# A minibinder series against a bacterial pyridoxamine 5'-phosphate oxidase putative domain-containing protein

The starting design is a 63-residue, three-helix minibinder that sits against a bacterial pyridoxamine 5'-phosphate oxidase putative domain-containing protein.

Target sequence: MSKEQIKQLEAGKYVSFATLKRSGDYVATPVWFAPLNGYYYLFSAEDAGKVKRLRNFSEARLAPCTVSGKLKGEFMDTQAYLLESPEDIDTALNALHKKYGLSMKITDFLSGLMGKKDKRAYIRVEIPQ

Starting design: PSEAERRLTRIIIRAARRVRERKAREMERELGIPGLTAEHVPLAAILSPEAIDEIARLIRAEL

Here is the predicted structure of the unmutated complex.
């Protein structure tokens, strides 16, 4: 991946994150993403379709996008993994808080009130060298 | 909790409810189901990046 593609991706607030179905088709949704140490960190509700798909396949794709999912660049192939250790989850959470500030605080507050904060999955996305 | 913290909490809850109400109207139109309220909107729908960014905008407008 070129330095220009990395700059474009990391300048944005959202990425279209595509996860693989058993059919071989991808399903893409716009998500927040936080770069840290060469990885990108995401989260989702643990019962979301993308999390179910990641339990079956680690193949995923990323593209820069608008909040509505309109693509700003091409998809790049990635591997994405669900995080299980408390240490990895803390790393993801800290990276997301650093990038999204107030928005992440609002998310945590609301999910805490609704009893959903402990029902998240955190995801590390790895782009092949 | 401080008075400022209580005020911020009320602002957040009010903003979140406004977004849930909008999404309830969208669900009614898309699904053809009348009488949906904010309480019928799944948590995931207001914790999406789009919804949270709207909540943040509403909060900033209140402050």
């Amino acid at each position: 991946m070129s330095k220009e593609q990395i700059k474009q991706l990391e300048a944005g607030k959202y990425v279209s994150f595509a996860t693989l179905k058993r059919s071989g088709d991808y399903v893409a949704t716009p998500v927040w993403f936080a770069p840290l140490n060469g990885y990108y960190y995401l989260f989702s509700a643990e019962d979301a379709g993308k999390v179910k798909r990641l339990r079956n396949f680690s193949e995923a794709r990323l593209a820069p996008c608008t909040v509505s999912g309109k693509l700003k660049g091409e998809f790049m192939d990635t591997q994405a993994y669900l995080l299980e250790s408390p240490e990895d989850i803390d790393t993801a959470l800290n990276a997301l808080h650093k990038k999204y500030g107030l928005s992440m605080k609002i998310t945590d507050f609301l999910s805490g009130l609704m009893g959903k904060k402990d029902k998240r999955a955190y995801i590390r996305v790895e782009i092949p060298q | 909790p401080s008075e400022a913290e209580r005020r911020l909490t009320r602002i957040i809850i009010r903003a979140a409810r406004r977004v849930r109400e909008r999404k309830a109207r969208e669900m009614e139109r898309e699904l053809g189901i009348p009488g949906l309220t904010a309480e019928h909107v799944p948590l995931a729908a207001i914790l999406s990046p789009e919804a949270i960014d709207e909540i943040a905008r509403l909060i900033r407008a209140e402050l």

Binder helices 1 and 2 lie along a largely hydrophobic target helix that includes F109, L110 and M114. Binder helix 3 touches the same helix and also reaches target K13, Y14, V31, W32 and V67. All structures and outcomes here come from computational prediction, and none is measured.

Each variant is made from, and compared with, the best design so far, called the parent. Mutations always refer to the binder.

## Contacts of helices 3 and 1

D53Q changes a helix 3 aspartate that forms a salt bridge with target K13 and a hydrogen bond to target Y14. The variant scores below the parent and is set aside. It has no reliable pose, but a likely cost is the lost charge, since an amide cannot form a salt bridge with lysine.

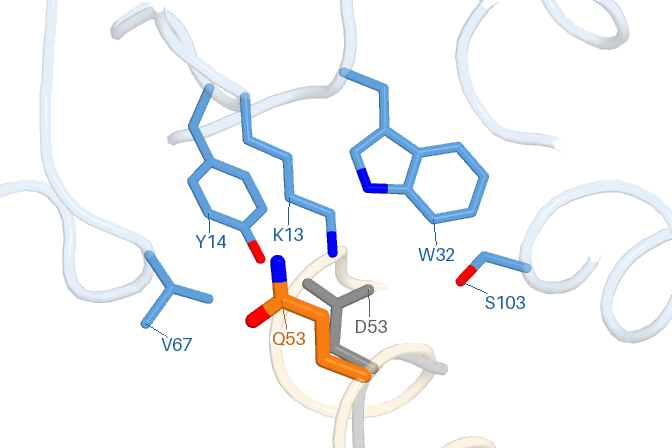
D53Q is laid onto the parent's pose, with the old side chain in gray, the new one in orange, and target residues including K13 and Y14 in blue. Each close-up shows one of several predicted models, with close polar atoms joined by dashes; a bond that most other predictions lack is treated as absent in the text.

T9V alters a helix 1 threonine that rests on target F109. The score is essentially unchanged, and the parent stays. The variant cannot be placed with confidence, though the result suggests that exchanging a hydroxyl for a methyl group matters little here.

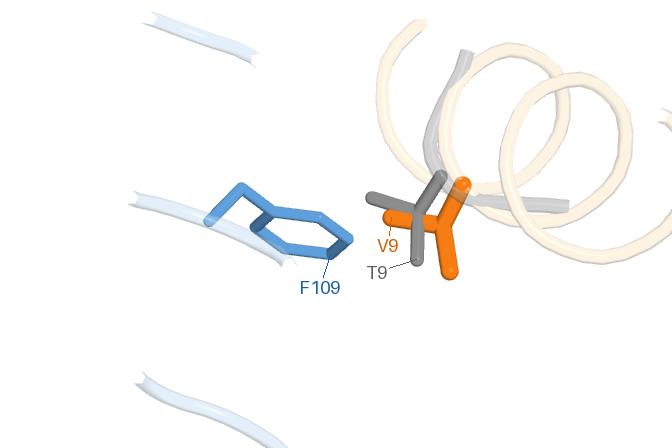
T9V is shown beside target F109.

P49L replaces a helix 3 proline that contacts target Y14, V31 and W32. This variant is a far better predicted binder and becomes the parent. L49 keeps those partners and adds target P30, while binder I46 gains target L110 and binder I59 gains target L102. The longer, branched side chain probably fills this aromatic and aliphatic patch more fully, and may help seat the rest of the binder.

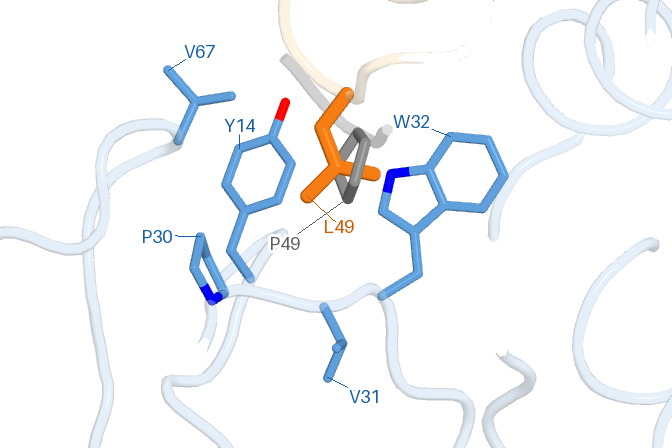
P49L is shown with target Y14, P30, V31, W32 and V67.

## Helix 1, the loop and helix 2

In the new parent, I12 of helix 1 lies against target I106 and F109, and I12Y puts an aromatic ring there. The variant scores far below the parent. Y12 retains F109 but trades I106 for target L102. Elsewhere, binder L47 loses target S111 and binder I52 loses target T107, which suggests that the bulky ring shifts the binder along the target helix.

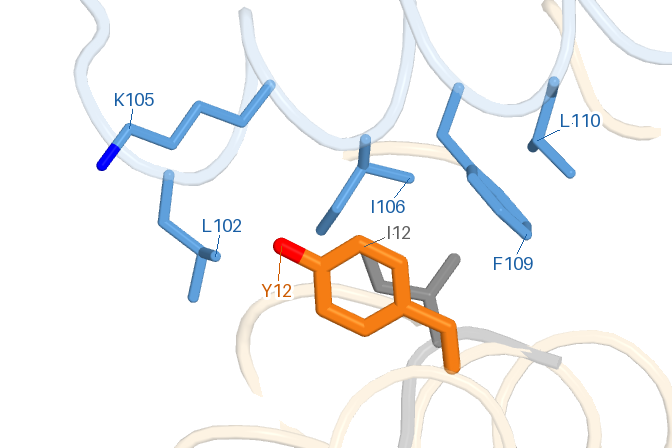
I12Y is shown among target L102, K105, I106, F109 and L110.

L36P falls in a binder loop, at a leucine with no consistent target contact. By the score it is far inferior to the parent. No dependable pose emerges, and interface contacts do not explain the loss. Proline may distort the loop or remove internal packing that holds the helices in place.

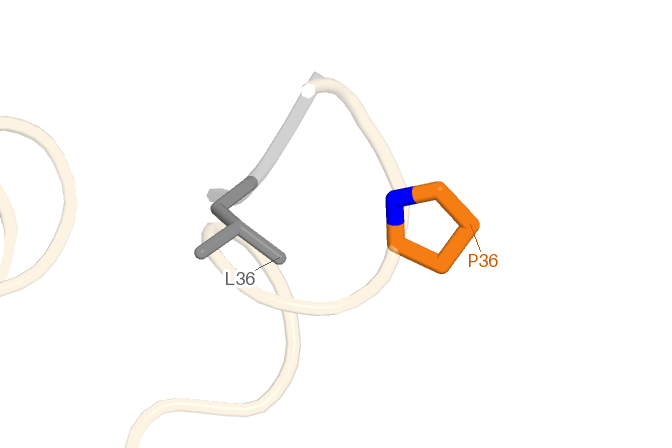
L36P is laid onto the parent's pose, with no target residue near enough to be drawn.

I13F enlarges a helix 1 residue that touches target F109. The result is a poorer predicted binder. F13 keeps F109 and also reaches target L113, so the contacts do not account for the decline. Touching more of the target does not necessarily mean fitting it better.

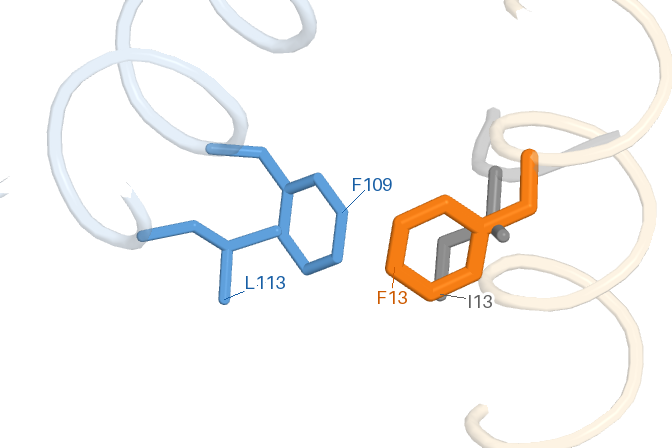
I13F is shown with target F109 and L113.

On helix 2, L47F replaces a leucine nestled against target L110, S111 and M114. It scores far below the parent, and its placement is uncertain. A rigid phenyl ring may be too large for a space that leucine fits.

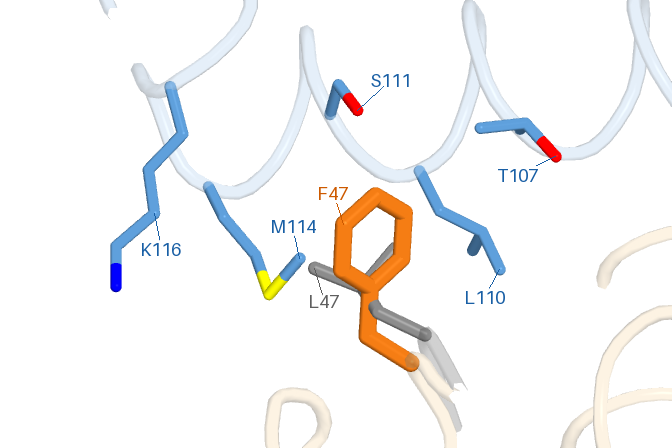
L47F is shown near target T107, L110, S111, M114 and K116.

## Hydrophobic faces of helices 3 and 2

The parent still carries only P49L, and L49M changes that leucine, which covers target Y14, P30, V31 and W32. The variant is inferior by the score. M49 meets the same residues, while binder I52 gains target I106 and loses target T107. Flexible, unbranched methionine probably fits the patch less snugly than leucine.

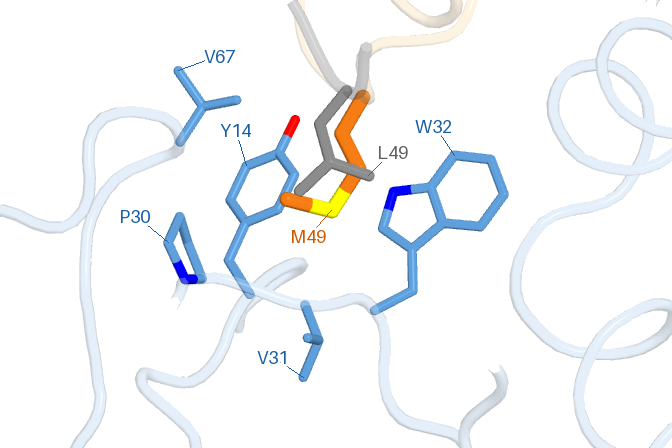
L49M is shown against target Y14, P30, V31, W32 and V67.

L49R swaps the same leucine, on the same patch, for arginine. This is a far poorer predicted binder, with no trustworthy pose. Burying a charge against these mostly nonpolar side chains is likely to be costly. Together with proline and methionine, the result suggests that the site selects for both hydrophobicity and shape.

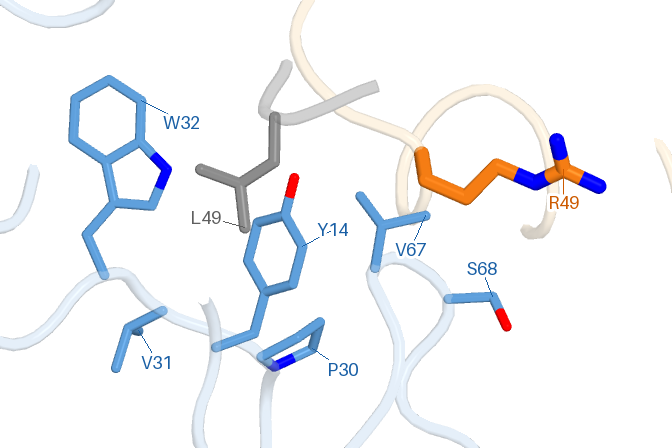
L49R is laid onto the parent's pose near target Y14, P30, V31 and W32.

A56Y and I59D are made together on helix 3, where A56 only grazes target L102, S103 and I106, and I59 rests on L102 and I106. The pair scores far below the parent and yields no reliable complex. Tyrosine could crowd the target helix, and aspartate would set a charge against nonpolar residues, but their effects cannot be separated.

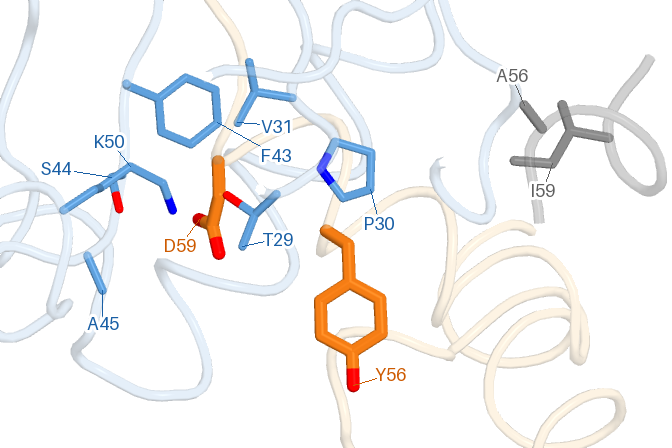
A56Y and I59D are laid onto the parent's pose, with target residues including P30, V31 and F43.

Another variant combines I46N, at a helix 2 contact with target L110, and I52L, at a helix 3 contact with target W32, S103 and T107. It is far inferior by the score, and its position on the target is unresolved. The cause could be the polarity of asparagine, the altered branching of leucine, or both.

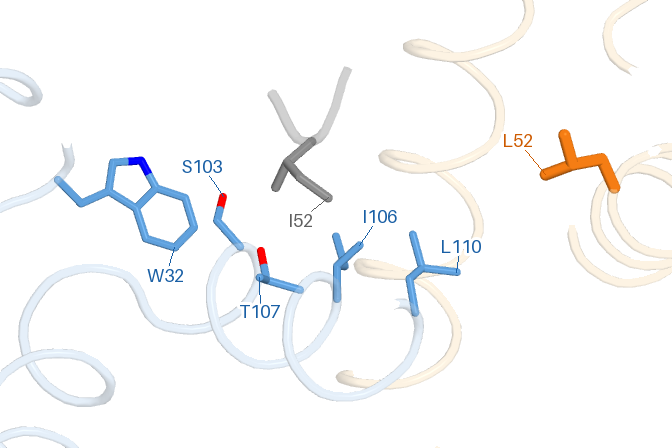
I52L is laid onto the parent's pose among target W32, S103, I106, T107 and L110.

## The target helix and nearby loops

I12K puts a charged side chain in place of the isoleucine that meets target I106 and F109. The variant scores below the parent. K12 only brushes F109, binder L47 loses target S111, and binder I52 exchanges target T107 for I106. The position seems to prefer a compact hydrophobic residue. Lysine may cost less than tyrosine because it can bend away toward solvent.

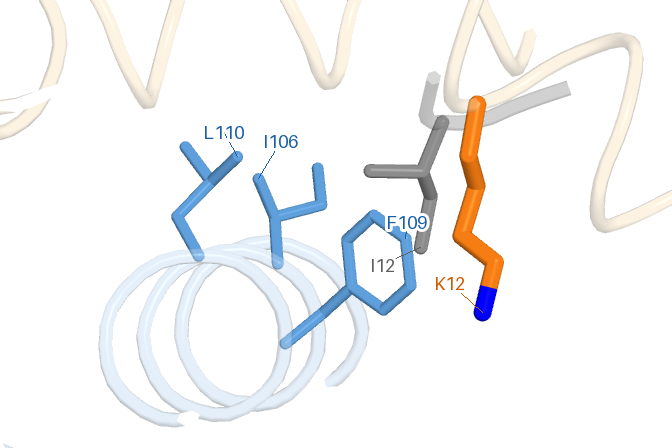
I12K is shown with target I106, F109 and L110.

I52N changes the isoleucine that spans target W32, S103 and T107. A far poorer predicted binder results, and it cannot be positioned reliably. Asparagine probably fails to supply the nonpolar surface that bridges the tryptophan and the target helix.

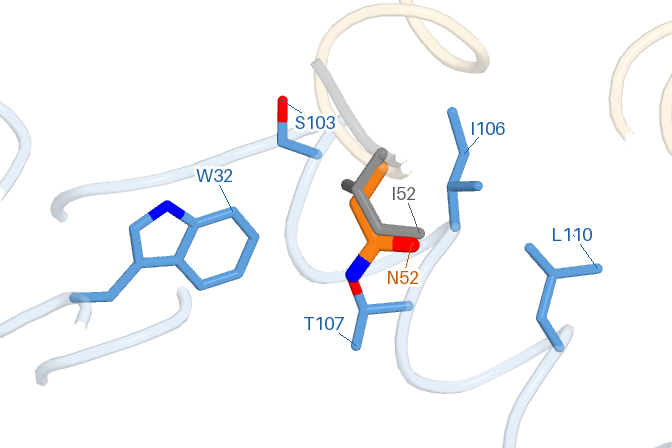
I52N is shown with target W32, S103, I106, T107 and L110.

A16L and D53E together alter a helix 1 alanine in marginal contact with target L110 and the aspartate that engages target K13 and Y14. The variant scores far below the parent, with no credible pose. Leucine may overfill the space, while glutamate keeps the charge but may reach too far for the polar contacts. Neither mutation can be assigned the loss alone.

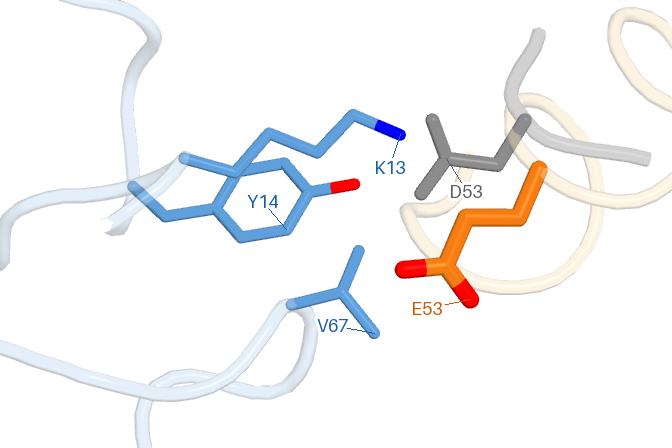
D53E is laid onto the parent's pose beside target K13, Y14 and V67.

T9R returns to the helix 1 threonine on target F109. It is superior by the score and joins P49L in the parent. R9 still contacts F109, and binder I52 adds target I106 without giving up T107. Arginine's long chain and flat, charged tip may lie against the aromatic ring in a way that neither threonine nor valine can.

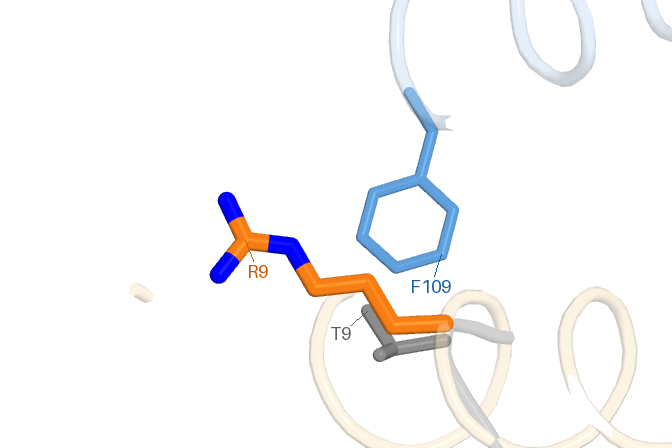
T9R is shown next to target F109.

I46L and E50K jointly change a helix 2 contact with target L110 and a helix 3 contact with target V67. The variant scores above the parent, and both mutations are kept. L46 stays on L110, while K50 touches V67 and now target S68 as well. Leucine may fit the helix more closely, or lysine may lie better along the loop, but no variant isolates either effect.

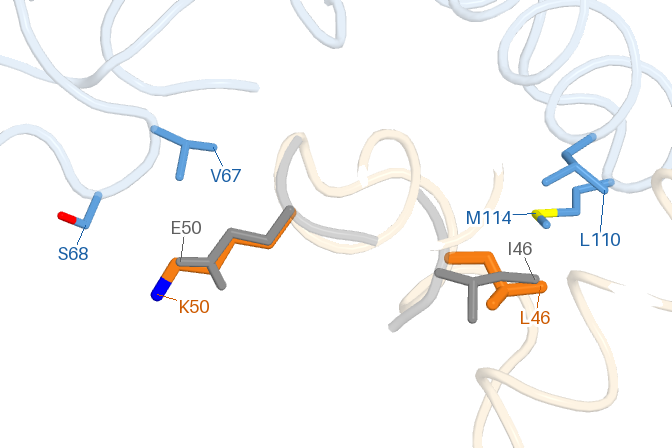
I46L and E50K are shown with target V67, S68, L110 and M114.

## The whole interface

The best design carries T9R, I46L, P49L and E50K. It is a far better predicted binder than the starting design, and its interface is modelled with confidence.

Final design: PSEAERRLRRIIIRAARRVRERKAREMERELGIPGLTAEHVPLAALLSLKAIDEIARLIRAEL

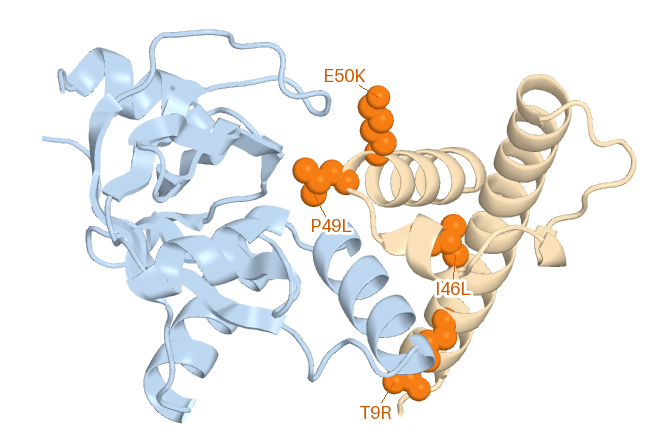
The final complex is shown with the target in pale blue, the binder in pale orange, and the side chains that differ from the start as orange spheres.

The predictions favor a binder whose helix 3 places leucine at position 49 on target Y14, P30, V31 and W32, the substitution that brings the largest gain. Beside it they favor isoleucine at 52, between target W32 and the target helix, and aspartate at 53, paired with target K13 and Y14.

Along the target helix from L102 to M114, the favored surface is branched and aliphatic. Binder I12, I13, L43, L46, L47, I55 and I59 supply it, although 43 and 55 are never varied and 46 and 59 change only in pairs. Long, positively charged side chains are accommodated at binder position 9, where arginine meets target F109, and at 50, where lysine meets target V67 and S68 and is supported only in combination with L46.

The predictions disfavor aromatic rings at binder positions 12, 13 and 47, positive charge at 12 and 49, a polar amide at 52, loss of the charge at 53, and proline at 36 or 49.